Antibody substitutions against ribosomal protein bS18

The antibody covers a patch of helices and loops on the small ribosomal subunit protein bS18 (Terrabacteria group), where glutamates and arginines lie among exposed hydrophobic side chains.

Target sequence: MSEQNSRPQNSERPQRSRRPQGGPRRRRKVDYIAANHIEFIDYKNTELLERFISERGKILPRRVTGTSAKNQRKVTTAIKRARIMALLPFVTED

Starting antibody Fv: VH: QVQLQESGPGLVKPSQTLSLTCSFSGFSLSAPLLTLGWIRQPSGKGLEWLAHIRYNDEKYYNPSLKSRLTISKDTSKNQVSLKITSVTAADTAVYFCAHLGYTFLEGNYWGQGTLVTVSS VL: DIQMTQSTSSLSASVGDRVTITCRASQSYLNDVNWYQQKPGKAVKLLIYYASNLASGVPSRFSGSGSGTDYTLTISSLQQEDFATYFCQQSDNYLYTFGQGTKLEIK

All structures and binding effects here are computed, not measured, and may be mistaken. Numbering runs sequentially along each chain, and residues without a heavy-chain or light-chain label belong to the target. Each variant is compared with the template, the best design so far.

1. Heavy-chain phenylalanine 104 to leucine replaces a CDR-H3 ring lying against Tyr32, Arg51, Phe52 and Thr65. The expected effect is neutral, and the template stays. Leucine keeps all four neighbours and adds backbone hydrogen bonds to Lys29 and Arg51, so an aromatic ring seems unnecessary.

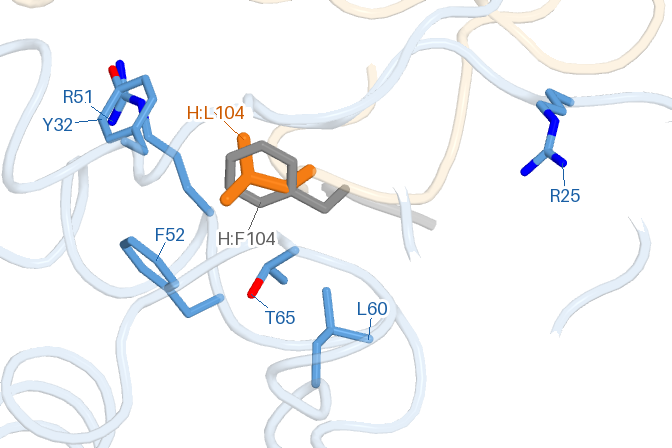
Heavy-chain phenylalanine 104 (gray) to leucine (orange), with target residues including Tyr32, Arg51, Phe52 and Thr65 in blue. In every panel, a dashed line is a polar contact in that particular model; some don't hold up in repeat predictions, and the text doesn't count them.

2. Heavy-chain alanine 31 to aspartate alters a CDR-H1 residue that just grazes Glu55. This is expected to hurt badly. The variant cannot be placed reliably on the target, but repulsion between the two carboxylates is a plausible cause.

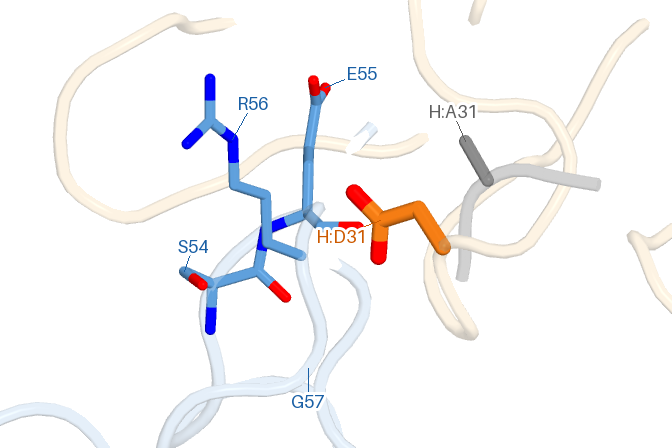
Heavy-chain alanine 31 to aspartate, laid onto the template's pose near Glu55 and Arg56.

3. Heavy-chain arginine 54 to leucine comes with heavy-chain threonine 103 to valine. The arginine forms a salt bridge with Glu50, and the threonine rests on Arg51. The pair is expected to hurt. No dependable pose emerges; leucine cannot keep the salt bridge, though either substitution could be responsible.

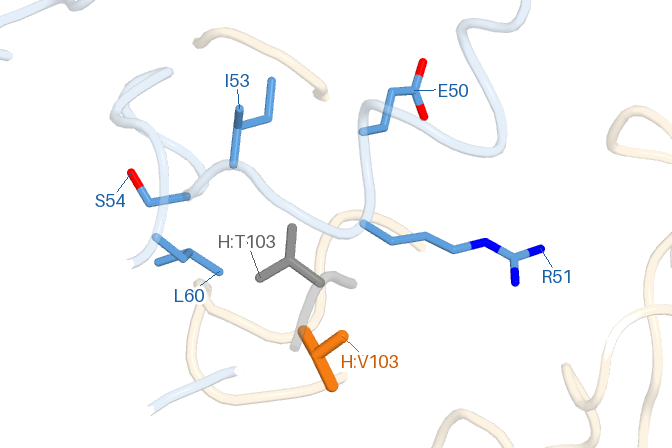
Heavy-chain threonine 103 to valine, laid onto the template's pose near Arg51, Ile53 and Leu60.

4. Heavy-chain alanine 31 to arginine and heavy-chain tyrosine 102 to arginine change the residue grazing Glu55 and one with no stable contact. Together they are expected to help, and this becomes the template. The antibody shifts, with heavy-chain Arg31 forming salt bridges to Glu55 and Asp94, and heavy-chain Arg102 to Glu47. Complementary charge probably explains the gain, though the two contributions cannot be separated.

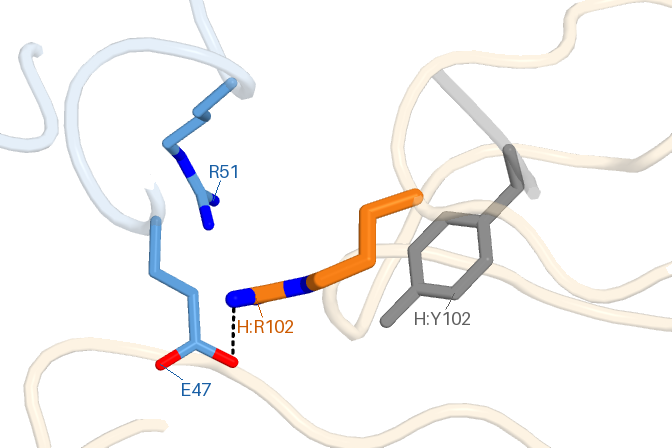
Heavy-chain tyrosine 102 to arginine near Glu47 and Arg51, with the old binder laid onto the new pose.

5. Light-chain leucine 30 to lysine changes a CDR-L1 residue whose backbone hydrogen-bonds to Tyr32. It is expected to make little difference and is not kept. That bond survives, as main-chain bonds can, while the pose moves and heavy-chain Arg102 leaves Glu47.

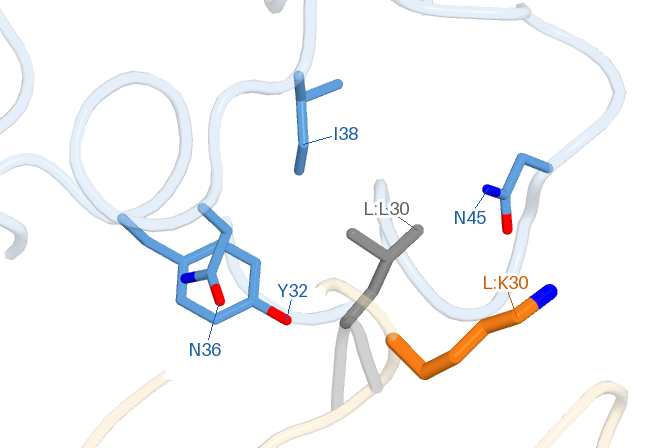
Light-chain leucine 30 to lysine beside Tyr32, Asn36 and Ile38.

6. This variant combines heavy-chain tyrosine 55 to lysine, heavy-chain threonine 103 to alanine and light-chain aspartate 32 to lysine. The tyrosine sits on Pro89, the threonine meets Ile53 and Ser54, and the aspartate has no lasting partner. The combination is expected to hurt. In the shifted pose, the alanine has no stable contact and both lysines only skim the surface, so lost packing is a likely cost.

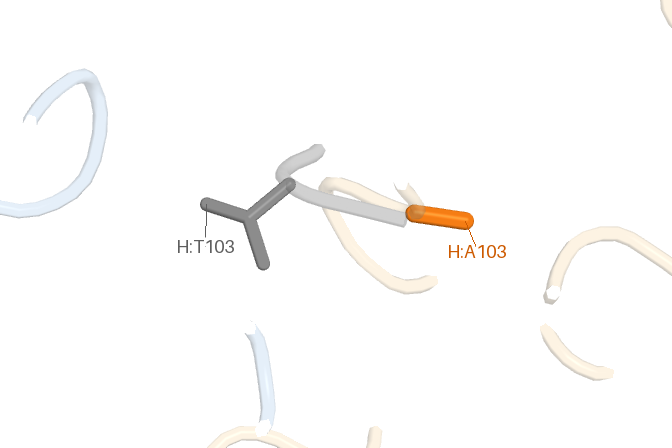
Heavy-chain threonine 103 to alanine, with the old binder laid onto the new pose and no target residue close enough to draw.

7. Light-chain asparagine 31 to glutamine lengthens an amide side chain that brushes Tyr32. The substitution is expected to help and is carried forward. Glutamine lies against Glu47 and hydrogen-bonds through its backbone to Arg51, while heavy-chain Arg102 trades Glu47 for the backbones of Glu50 and Ile53. The extra methylene may let the whole antibody settle differently.

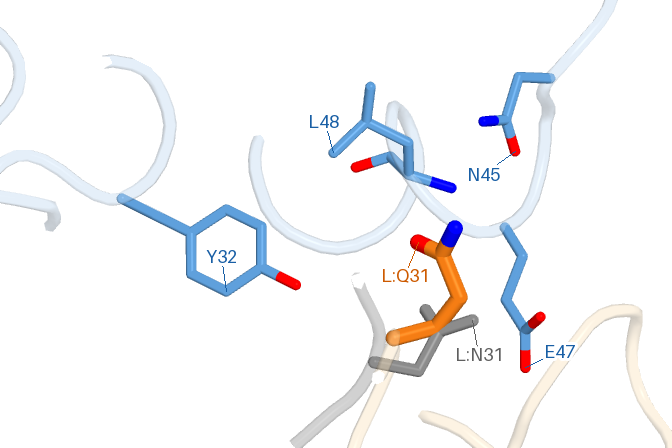
Light-chain asparagine 31 to glutamine, with Tyr32, Asn45, Glu47 and Leu48.

8. Heavy-chain threonine 103 to serine, heavy-chain leucine 105 to glycine and light-chain glutamine 31 to isoleucine come together. The threonine now grazes Glu55, the leucine's backbone bonds to it, and the glutamine contacts Glu47 and Arg51. These changes are expected to hurt. The pose moves, both heavy-chain positions disengage, and the isoleucine settles on Tyr32. A more flexible CDR-H3 could be responsible, but no substitution is isolated.

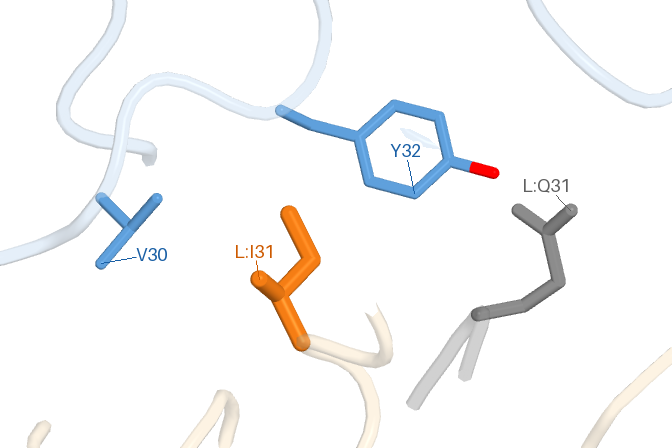
Light-chain glutamine 31 to isoleucine near Val30 and Tyr32, with the old binder laid onto the new pose.

9. Heavy-chain leucine 33 to histidine joins heavy-chain threonine 103 to asparagine and light-chain glutamine 31 to tyrosine. The leucine nestles among Glu50, Ile53 and Pro89, the threonine skims Glu55, and the glutamine meets Glu47 and Arg51. The set is expected to hurt considerably. Histidine keeps those neighbours and hydrogen-bonds to Glu50, and asparagine stays marginal, but tyrosine makes only glancing contacts and heavy-chain Arg102 loses its bonds to the target backbone. Those losses, or a polar ring in a partly hydrophobic site, may be the cost.

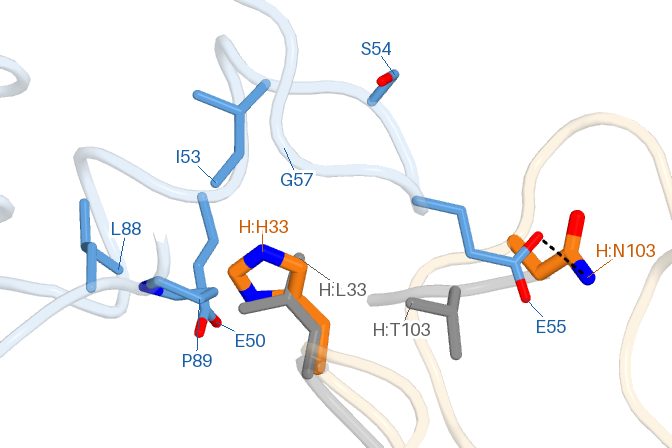
Heavy-chain leucine 33 to histidine and heavy-chain threonine 103 to asparagine, with Glu50, Ile53, Glu55 and Pro89.

10. Heavy-chain leucine 105 to glycine now appears alone, at the residue whose backbone bonds to Glu55. By itself it is expected to hurt. The pose shifts and that bond goes, along with hydrogen bonds from heavy-chain Arg102 and light-chain Gln31. Glycine could in principle make the same backbone bond, so leucine probably helps shape the loop.

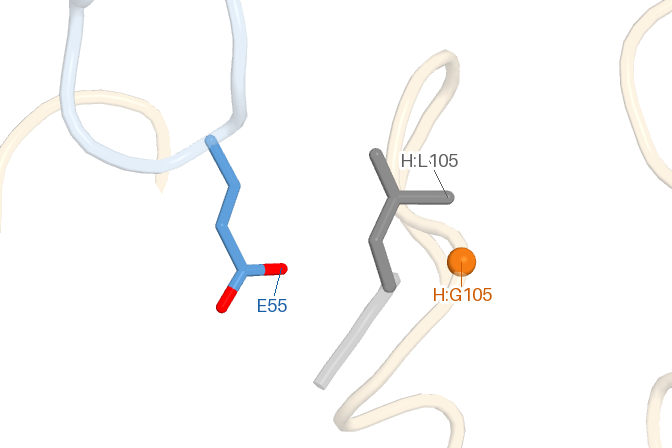
Heavy-chain leucine 105 to glycine beside Glu55.

11. Heavy-chain leucine 29 to alanine accompanies light-chain leucine 30 to glycine and light-chain glutamine 31 to isoleucine. The first has no persistent contact, the second bonds through its backbone to Tyr32, and the third contacts Glu47 and Arg51. Expected to help, all three enter the template. The antibody reseats: the isoleucine lies against Val30, Tyr32 and Ala35 and makes a backbone hydrogen bond to Asn36, which the glycine brushes. The alanine remains unengaged, and heavy-chain His99 gains a bond to Glu55. Covering that hydrophobic patch may be the benefit, but the same isoleucine appears in variant 8, so its context seems to matter.

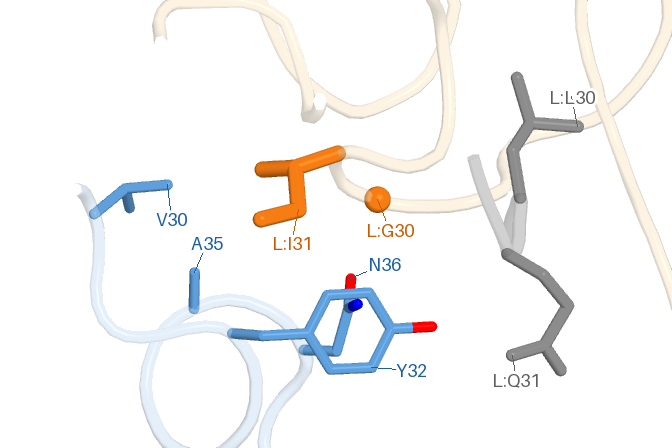
Light-chain glutamine 31 to isoleucine and light-chain leucine 30 to glycine near Val30, Tyr32, Ala35 and Asn36, with the old binder laid onto the new pose.

12. Heavy-chain serine 28 to threonine is combined with heavy-chain tyrosine 55 to tryptophan and light-chain aspartate 32 to serine. The original serine has no regular partner, the tyrosine rests on Pro89, and the aspartate now hydrogen-bonds to Tyr32 and pairs with Arg51. This variant is expected to hurt a great deal. The threonine stays unengaged and tryptophan keeps Pro89, but light-chain Ser32 scarcely reaches Arg51 in the altered pose. Losing the aspartate's bonds is a plausible, though unisolated, cause.

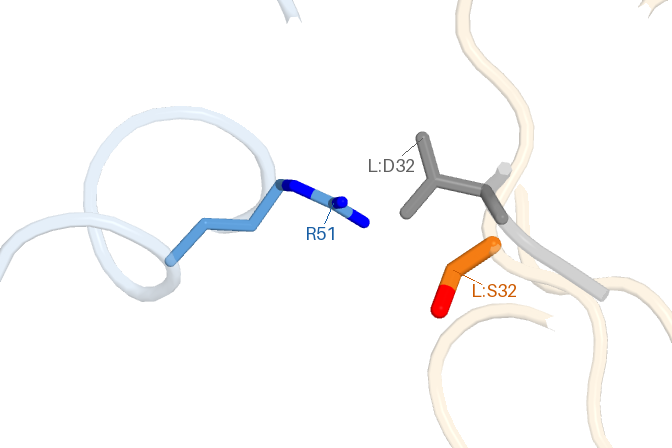
Light-chain aspartate 32 to serine near Arg51, with the old binder laid onto the new pose.

13. Light-chain asparagine 53 to tryptophan replaces a CDR-L2 residue that leans on Lys29 and hydrogen-bonds to the backbone of Val30. It is expected to hurt severely. Tryptophan touches Lys29 and Thr65 but lacks that bond, and several heavy-chain contacts rearrange. A small amide apparently suits this exposed backbone better than a bulky ring.

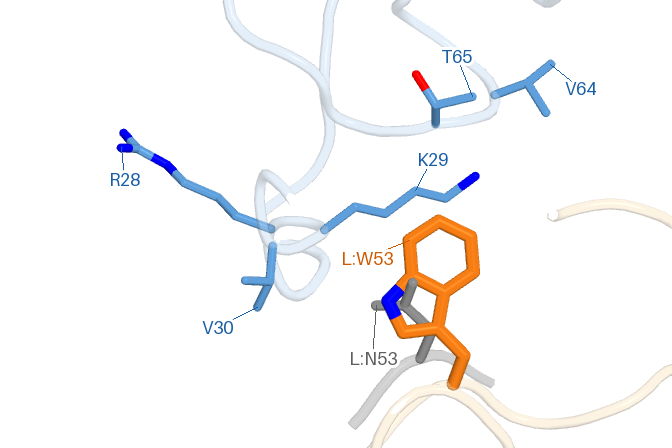
Light-chain asparagine 53 to tryptophan, with Lys29, Val30 and Thr65.

14. Heavy-chain glutamate 106 to isoleucine is paired with light-chain asparagine 93 to glycine. The glutamate lies against Ser54 and the like-charged Glu55, hydrogen-bonding to the latter's backbone; the asparagine grazes Glu47. The two are expected to hurt greatly. Isoleucine still touches Glu55 and glycine still grazes Glu47, but the pose shifts and both heavy-chain Arg102 and light-chain Tyr94 lose bonds to Glu50. The glutamate's hydrogen bond, which a hydrocarbon side chain cannot make, may anchor CDR-H3.

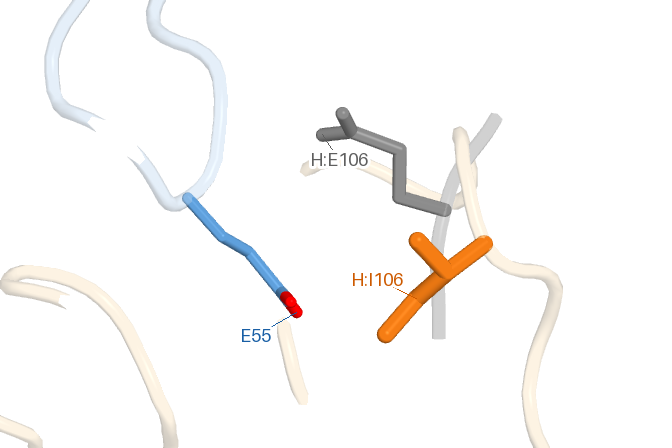
Heavy-chain glutamate 106 to isoleucine near Glu55, with the old binder laid onto the new pose.

15. Heavy-chain glutamate 106 to lysine reverses the charge of the same residue beside Ser54 and Glu55. The reversal is expected to hurt sharply. Lysine finds no stable contact, and heavy-chain Arg102 again loses its salt bridge to Glu50. The glutamate's fit and hydrogen bond seem to outweigh any repulsion.

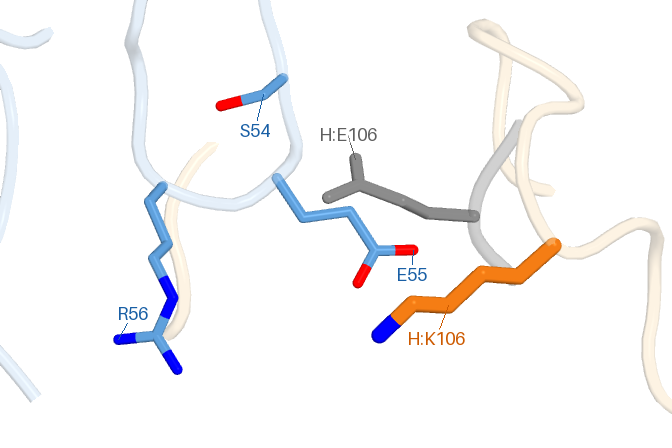
Heavy-chain glutamate 106 to lysine, with Ser54, Glu55 and Arg56.

The best design is variant 11: VH: QVQLQESGPGLVKPSQTLSLTCSFSGFSASRPLLTLGWIRQPSGKGLEWLAHIRYNDEKYYNPSLKSRLTISKDTSKNQVSLKITSVTAADTAVYFCAHLGRTFLEGNYWGQGTLVTVSS VL: DIQMTQSTSSLSASVGDRVTITCRASQSYGIDVNWYQQKPGKAVKLLIYYASNLASGVPSRFSGSGSGTDYTLTISSLQQEDFATYFCQQSDNYLYTFGQGTKLEIK

It carries heavy-chain Ala29, Arg31 and Arg102, and light-chain Gly30 and Ile31. It is predicted to bind far better than the starting antibody, with moderate confidence in the modelled interface.

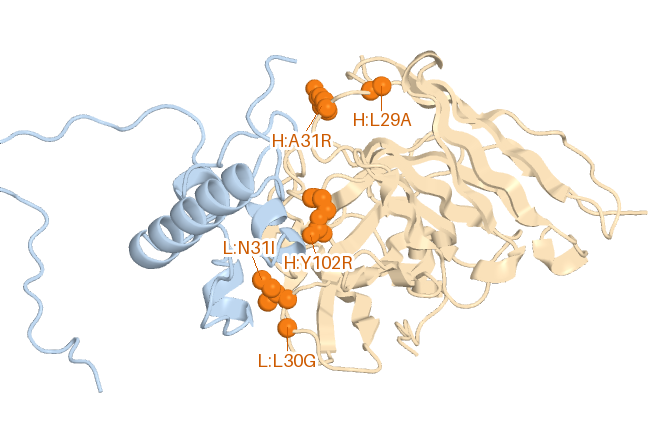
The final complex, with the target pale blue, the antibody pale orange and side chains that differ from the start as orange spheres.

The predictions favor positive charge facing the target's glutamates: heavy-chain Arg31 at Glu55, heavy-chain Arg54 at Glu50, and heavy-chain Arg102 at Glu47 and Glu50, with light-chain Asp32 answering Arg51. They also favor nonpolar packing, from heavy-chain Leu33 and Tyr55 around Pro89, heavy-chain Leu105 at Val64, and light-chain Ile31 on Val30, Tyr32 and Ala35. Many of these preferences rest on combined substitutions. Polar side chains that reach the target's backbone, heavy-chain Glu106 and light-chain Asn53, appear worth keeping, whereas heavy-chain 104 tolerates leucine in the starting design. The clearest things to avoid are aspartate at heavy-chain 31, glycine at heavy-chain 105, tryptophan at light-chain 53 and lysine at heavy-chain 106, however attractive that charge reversal looks.